Q: How can a nanobody grip a surface where acidic side chains, which prefer water, mingle with small hydrophobic patches? That is the problem posed by a loop and neighboring helices of bacterial corrinoid adenosyltransferase.

The target sequence is MFYTGKGDNGTTSTFGSCDQRISKSSAVTEALGTLDEVNSFLGVVKMHTRAREMFVSGTEGTLFELVDAVQQNLFIVQAEVAGADKHIEEGKVVEIETLINAIEADLPPIKSFFVSGGTELTALVDFARTLSRRAERRVVAVTEEADTARGESPERVQKISKYTLAYLNRLSSLLYAIARQVNHKSGITEEQPHY

The starting nanobody is QVQLQESGGGLVQAGGSLRLSCTTSGFRSNSYTVSWFRQAPGEEREFVGAINLPVESTDYADSVKGRFTISRDNAKNTFYLQMNSLKTEDTAVYYCAKPRLFGGLKDPSEYNYWGQGTQVTVSS

Predicted complex (target, then binder):
């Protein structure tokens, strides 16, 4: 049943905690909402990669495969934030750092800010980047509440792995690099802001 | 198309050595990973180790550290798994594999290309 009425008093259930009530305005609820938003929007990005097979520069992966892998990793993050015993492994942080470095090595030096856009796919990736930055801030807020509450109820405090936080921190840089790569491979000269 | 093919498996006595080869083709870039896995009868595929290009950094499972070494022959697009001080529990089918994107990831589901496997049997 998609509707139950159990949230009408301003509470909601998390994954794996269907009988527990938490405030809809809690840090956990905000983090899950923003993670769901960026993950869902990456679905839109992923579909735009189907018509033109584009490879991630300096790797053997397609852009579709990269976006799909990010979505899978975000499900792990969402499960962790919701209270499951799951986390991003160190190997995933090493992977995302290596991808960023490989893409940057194939691009001209970046000397300034660029106006977002260029191609439709570039614009979508840049928007996903901004959503990922907001989701990261919301997940950090979960850790800040956990630190404050640890002395009061340590067994019930949500812990977020350092590798999960590192992954989210790198994700916006990866999406930035991908946006620049899409423009570069599409022959787009990116414009600087007019001041 | 990326392709990987293992060779060099066989029968060896415990304490002995064996070198497996993984011949690769169809890679589009110089930045990629080749990993080794093994599967004993009735068990799941287990990560053995990986080499990451172009740096040639290596990672190994704890069970093989110090005994197994991964290396590359640049001229032949061939990777080697040198296995020393072999034990009976090293008996398995050995596979080389390419992860979907990059890195020596331990979960086999992260890999989208696999070789056919080569049998290594370590007798006591």
């Amino acid at each position: 049943m998609f509707y139950t009425g159990k949230g009408d008093n301003g509470t909601t259930s998390t994954f794996g905690s269907c009988d527990q009530r938490i405030s809809k305005s809690s840090a956990v609820t905000e983090a899950l909402g923003t993670l769901d938003e960026v993950n869902s929007f990456l679905g839109v990005v992923k579909m735009h990669t189907r018509a033109r097979e584009m490879f991630v520069s300096g790797t053997e992966g397609t852009l579709f495969e990269l976006v799909d892998a990010v979505q899978q990793n975000l499900f792990i993050v969402q499960a962790e934030v919701a209270g499951a015993d799951k986390h991003i492994e160190e190997g995933k942080v090493v992977e995302i750092e290596t991808l960023i470095n490989a893409i940057e090595a194939d691009l001209p030096p970046i000397k300034s800010f660029f106006v977002s856009g260029g191609t439709e796919l570039t614009a979508l990736v840049d928007f996903a980047r901004t959503l990922s930055r907001r989701a990261e801030r919301r997940v950090v807020a979960v850790t800040e509440e956990a630190d404050t509450a640890r002395g009061e109820s340590p067994e019930r405090v949500q812990k977020i792995s350092k590798y999960t936080l590192a992954y989210l921190n790198r994700l916006s840089s990866l999406l930035y690099a991908i946006a620049r790569q899409v423009n570069h491979k599409s022959g787009i000269t990116e414009e600087q802001p007019h001041y | 198309q990326v392709q990987l093919q293992e060779s060099g498996g066989g029968l060896v006595q415990a304490g002995g050595s064996l070198r497996l080869s993984c011949t690769t083709s169809g890679f589009r870039s110089n930045s990629y990973t080749v990993s080794w896995f093994r599967q004993a009868p009735g068990e799941e595929r287990e990560f053995v180790g990986a080499i990451n290009l172009p740096v040639e950094s290596t990672d190994y499972a704890d069970s093989v550290k110090g005994r197994f070494t991964i290396s590359r022959d640049n001229a032949k697009n061939t990777f080697y798994l040198q296995m020393n001080s072999l034990k009976t529990e090293d008996t398995a089918v050995y596979y080389c594999a390419k992860p979907r994107l990059f890195g020596g990831l331990k979960d086999p589901s992260e890999y989208n290309y696999w070789g056919q496997g080569t049998q290594v049997t370590v007798s006591s």

A: Burying such a surface means replacing the water around its polar groups with suitable partners. All structures and binding effects here are inferred by computation, not observed. Numbering is sequential along each chain, without an antibody scheme, and residues belong to the binder unless marked as the target's.

Q: The first mutant has T to S at position 33, E to D at position 56 and S to E at position 109. What happens?

A: The start has no reliable pose, so its contacts are unknown. This mutant scores below it and also lacks a clear placement, leaving the difference unexplained.

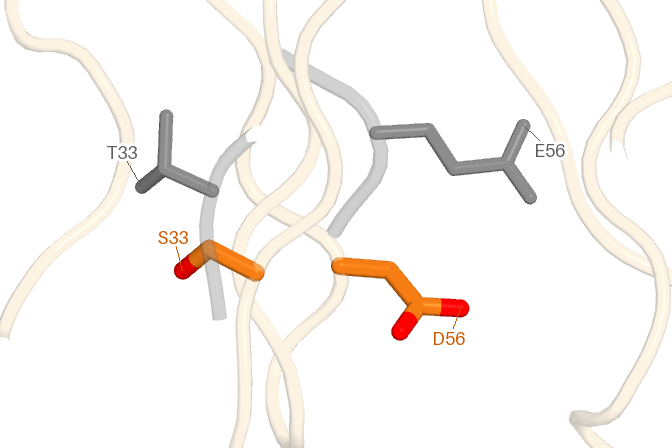
T to S at position 33 and E to D at position 56, with old side chains gray and new ones orange; target residues, blue in close-ups, are too distant to draw. Only one of the repeated predictions is pictured each time, with dashes for its possible hydrogen bonds; the text goes by what most predictions agree on, which may be fewer bonds.

Q: What about Y to N at position 32, in CDR1?

A: Y32 has no assignable contacts. The mutant is predicted to bind much more tightly and becomes the running best. A defined pose appears, with N32 grazing target G58 and T59. Removing the bulky ring may matter more than those faint contacts.

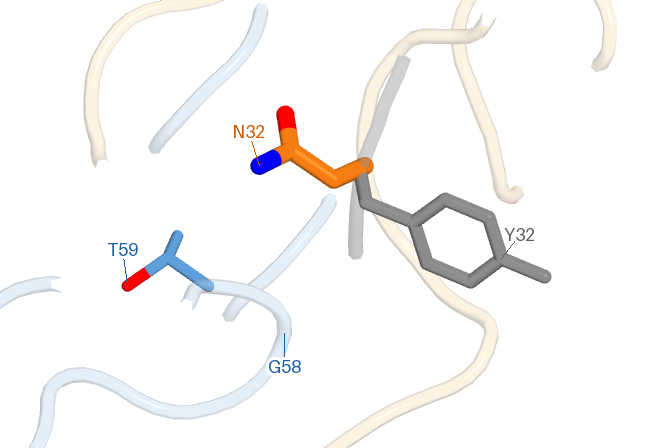
Y to N at position 32, beside target G58 and T59.

Q: Next come T to E at position 33, P to N at position 54 and G to R at position 104?

A: Beforehand, T33 grazes target T98, P54 in CDR2 rests on target N101 and A105, and G104 in CDR3 brushes target V94 and T98. Predicted binding is improved, and all three carry forward. E33 still grazes target T98, while N54 packs there and makes a backbone hydrogen bond to target N101. R104 forms a salt bridge with target E89, though near the like-charged target K92. N52 also gains a hydrogen bond to target T98, and V55 meets target E97. Better CDR2 seating may contribute.

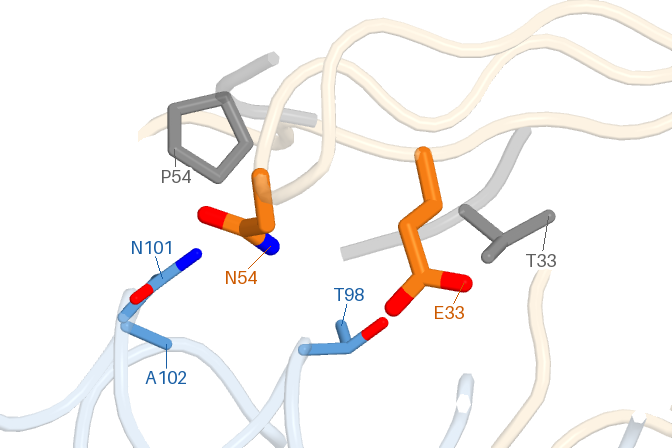
P to N at position 54 and T to E at position 33, with target T98, N101 and A102.

Q: And E to T at position 33, N to P at position 54 and G to N at position 103?

A: E33 and N54 have the contacts just described, and G103 skims target E95. The modelled interaction gets much weaker. T33 and P54 find no steady partner, N103 only grazes target T98, and the N52 and V55 contacts disappear, suggesting that CDR2 disengages.

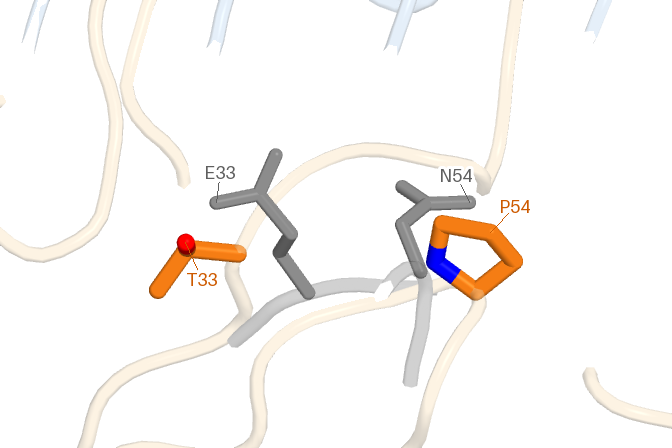
N to P at position 54 and E to T at position 33, with no target residue near enough to draw.

Q: How about F to M at position 27, S to D at position 29 and V to E at position 55?

A: F27 lies against target E60, S29 brushes target G58 and T59, and V55 rests on target E97. This is a far poorer predicted binder. E55 hydrogen-bonds to target T98 and N101, but N54 loses its contacts, and M27 and D29 only graze the loop. Adding acids beside an acidic surface is plausibly costly.

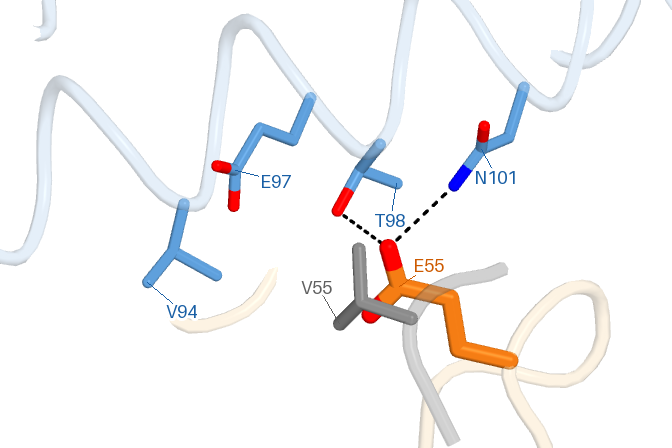
V to E at position 55, with target V94, E97, T98 and N101.

Q: In CDR3, what follows from F to P at position 102, G to T at position 103 and L to S at position 105?

A: F102 contacts target L66, A69, E95 and L99, G103 skims target E95, and L105 has no steady partner. The mutant scores above the running best and takes its place. P102 fits against target T59, T98 and L99. Target E95 gains hydrogen bonds from T103 and the R104 backbone, plus a light touch from S105, while R104 settles on target G91 and V94. The reshaped loop may fit the helix better.

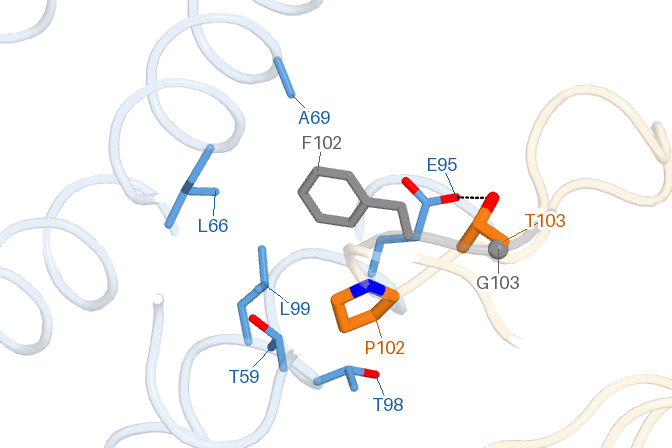
F to P at position 102 and G to T at position 103, with target T59, L66, A69, E95, T98 and L99.

Q: Then S to P at position 31 and D to S at position 107?

A: Neither old residue touches the target consistently. The modelled interaction gets stronger, so both replacements stay. The new residues also lack steady contacts, although R100 now packs against target G61. An indirect effect of loop shape or reduced negative charge is possible.

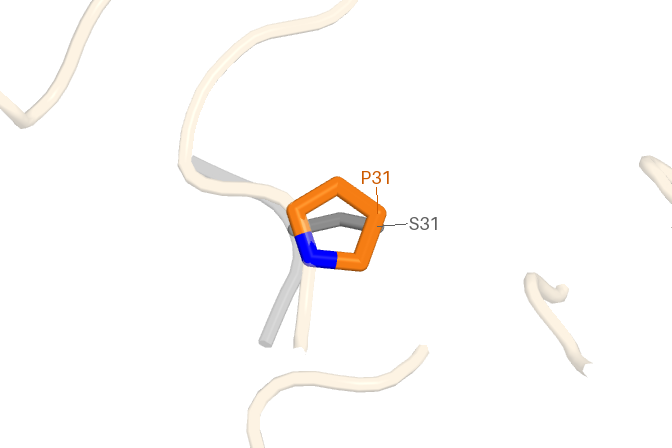
S to P at position 31, with no target residue in drawing range.

Q: What does V to N at position 55 do alone?

A: V55 sits against target E97 and T98. Predicted binding is sharply reduced. N55 hydrogen-bonds to target T98 and N54 reaches target A102, but N52 loses its hydrogen bond and R100 its packing on target G61. A polar bond apparently cannot substitute for valine's nonpolar fit.

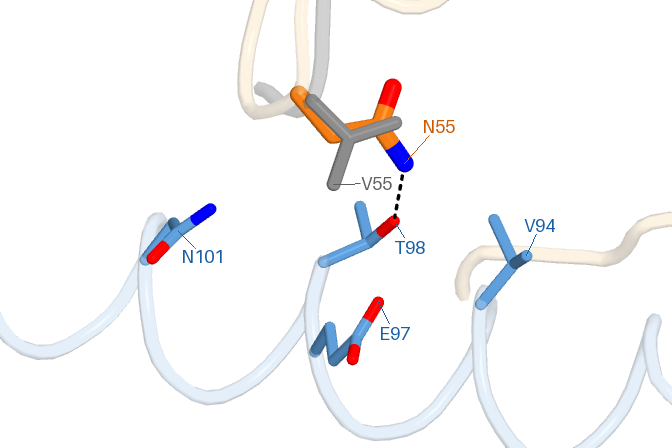
V to N at position 55, with target V94, E97, T98 and N101.

Q: And S to P at position 29, R to L at position 100 and Y to E at position 113?

A: S29 grazes target G58 and E60, and Y113 leans on target E60. R100 hydrogen-bonds to the backbone of target E60 and G61 and forms a salt bridge with target E65. The mutant scores far below the running best, with no reliable pose. Losing a positive charge while adding a negative one probably suits this acidic patch badly.

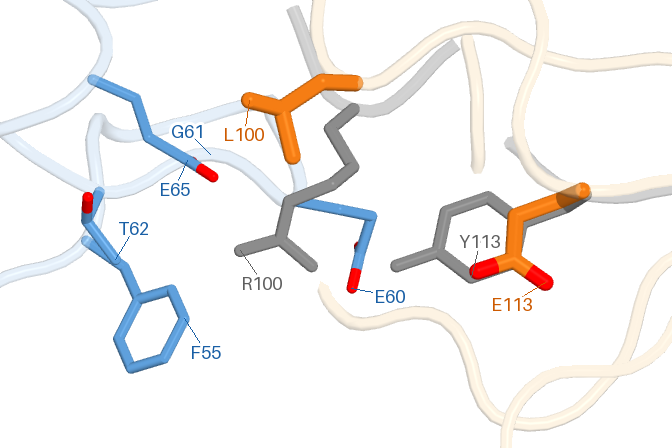
R to L at position 100 and Y to E at position 113, with target E60, G61 and E65.

Q: What about N to P at position 54, P to F at position 102 and P to E at position 108?

A: N54 contacts target T98 and N101, P102 rests on target T98 and L99, and P108 has no steady partner. The mutant is predicted to bind much more weakly. Yet P54 keeps those contacts and F102 adds target T59 and A102. R100 loses its packing on target G61, but contacts hardly explain so large a drop.

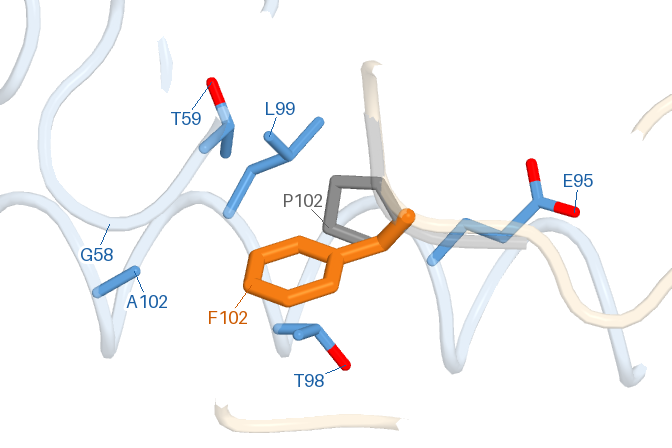
P to F at position 102, with target T59, T98, L99 and A102.

Q: How do R to F at position 100 and L to Q at position 101 fare?

A: R100 holds target E60, G61 and E65, while L101 nestles among target V56, T59, G61, E65 and L66. Predicted binding is greatly reduced, and no dependable pose remains. Removing both a salt bridge and a hydrophobic anchor is the likely cause.

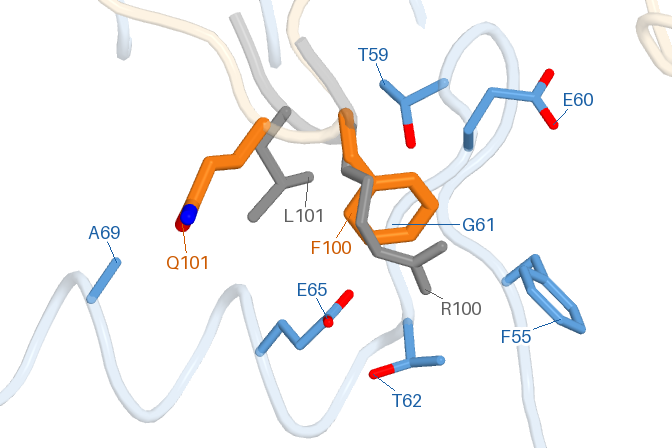
R to F at position 100 and L to Q at position 101, with target T59, E60, G61 and E65.

Q: And F to K at position 27, S to Y at position 29 and R to Y at position 104?

A: F27 rests on target E60, S29 skims the same loop, and R104 lies along target G91, V94 and E95. The result is a poorer predicted binder. Y104 preserves arginine's contacts, but K27 has no steady partner and Y29 only grazes target E60. R28 loses its hold on target E60, and T103 its bond to target E95. These losses may explain the decline.

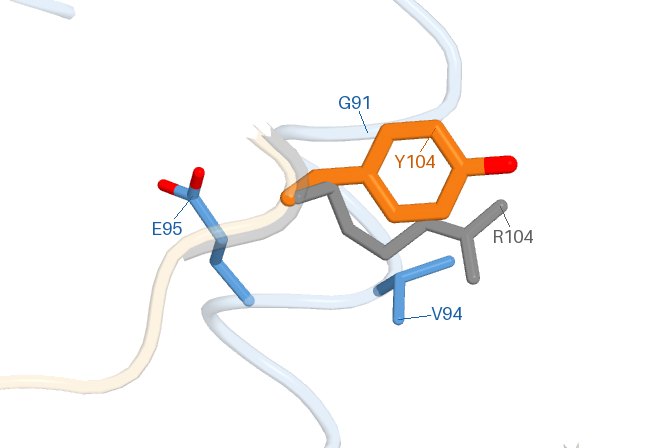
R to Y at position 104, with target G91, V94 and E95.

Q: What of N to L at position 54 with T to F at position 103?

A: N54 contacts target T98 and N101, and T103 hydrogen-bonds to target E95. The modelled interaction gets weaker. L54 keeps the backbone bond and packs more broadly, while F103 meets target A69 and E95. The added packing may not repay the loss of threonine's hydroxyl.

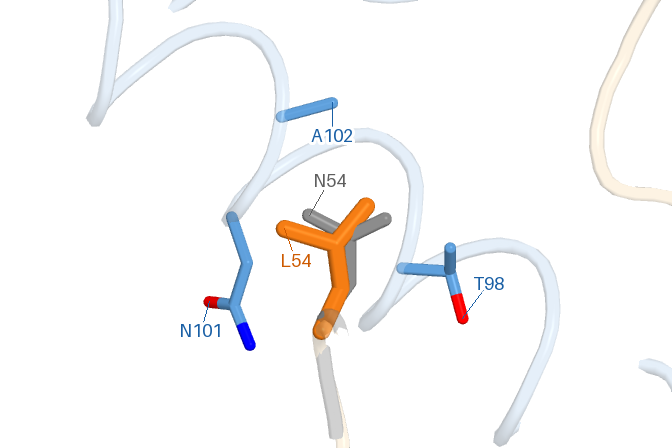
N to L at position 54, with target T98, N101 and A102.

Q: Suppose N to P at position 54 and T to F at position 103 accompany R to G at position 104?

A: N54 and T103 start as before, with R104 against target G91, V94 and E95. This mutant scores far below the running best. P54 packs against target N101 and F103 against target A69, E95 and L99, both without hydrogen bonds. G104 keeps only the backbone bond to target E95, and V55 leaves target T98. The grip along the helix probably loosens.

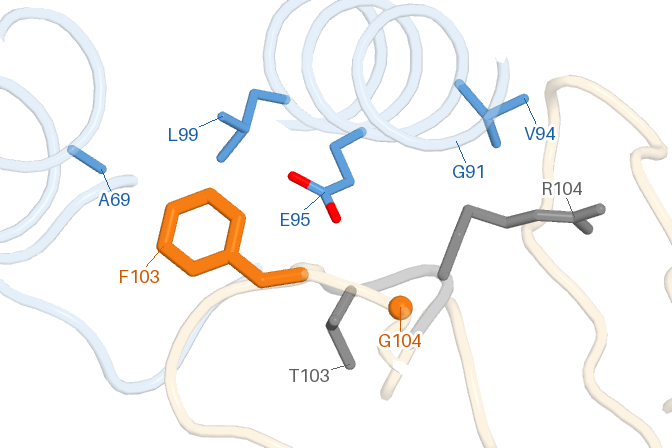
R to G at position 104 and T to F at position 103, with target A69, G91, V94, E95 and L99.

Q: And R to V at position 100 with Y to R at position 113?

A: Both old residues contact target E60, and R100 also engages target G61 and E65. The modelled interaction gets far weaker, with no trustworthy pose. An arginine elsewhere seemingly cannot stand in for R100, though losing Y113 may also matter.

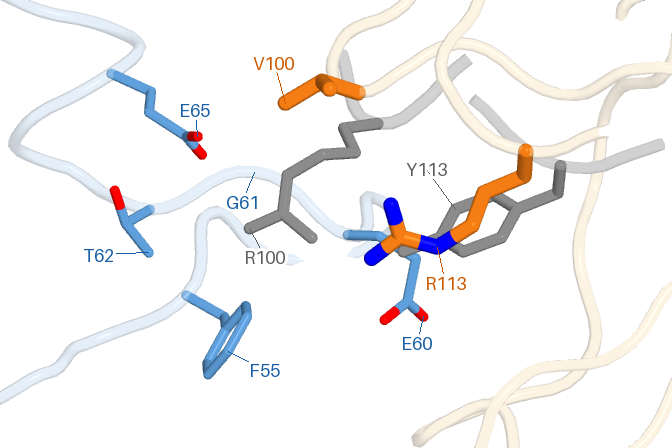
R to V at position 100 and Y to R at position 113, with target E60, G61 and E65.

Q: What about V to N at position 55 with P to E at position 102?

A: V55 touches target E97 and T98, and P102 target T98 and L99. Predicted binding is much reduced. N55 again bonds to target T98, while N52 and N54 lose their hydrogen bonds. E102 lies against target E95, T98 and L99, possibly adding repulsion, but the replacement at 55 is already costly alone.

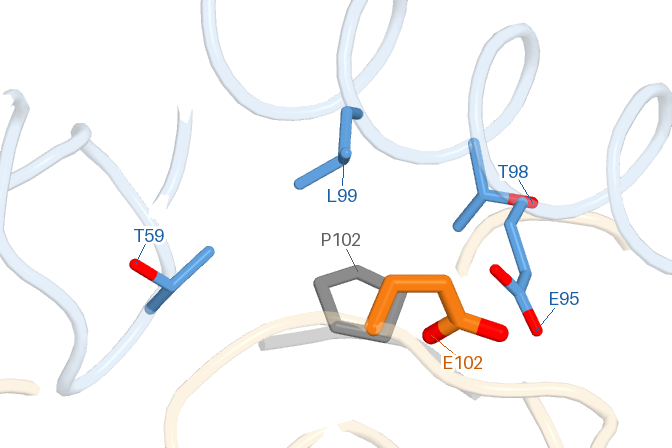
P to E at position 102, with target T59, E95, T98 and L99.

Q: Which design comes out best overall?

A: The one carrying P31, N32, E33, N54, P102, T103, R104, S105 and S107. It is a far better predicted binder than the start, with a confidently modelled interface.

Its sequence is QVQLQESGGGLVQAGGSLRLSCTTSGFRSNPNEVSWFRQAPGEEREFVGAINLNVESTDYADSVKGRFTISRDNAKNTFYLQMNSLKTEDTAVYYCAKPRLPTRSKSPSEYNYWGQGTQVTVSS

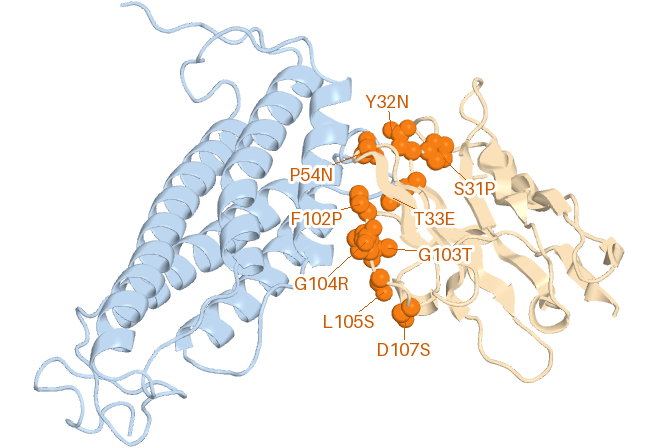
The whole final complex, with the target pale blue, the binder pale orange and side chains that differ from the start as orange spheres.

Q: So what does this target want from a binder?

A: The predictions favor a CDR3 spanning loop and helices: arginine at 100 for target E65 and the loop backbone, hydrophobic leucine at 101, compact proline at 102, a hydroxyl at 103 for target E95, and a large side chain at 104 along target G91 and V94. F27, R28 and Y113 surround target E60, while N52, N54 and V55 gather around target T98.

Only the preferences for asparagine over tyrosine at 32 and valine over asparagine at 55 are isolated; the others are inferred from contacts and combined replacements. The predictions argue against polar residues at 55, hydrophobic substitutes for R100, and trading hydrogen bonds for extra bulk.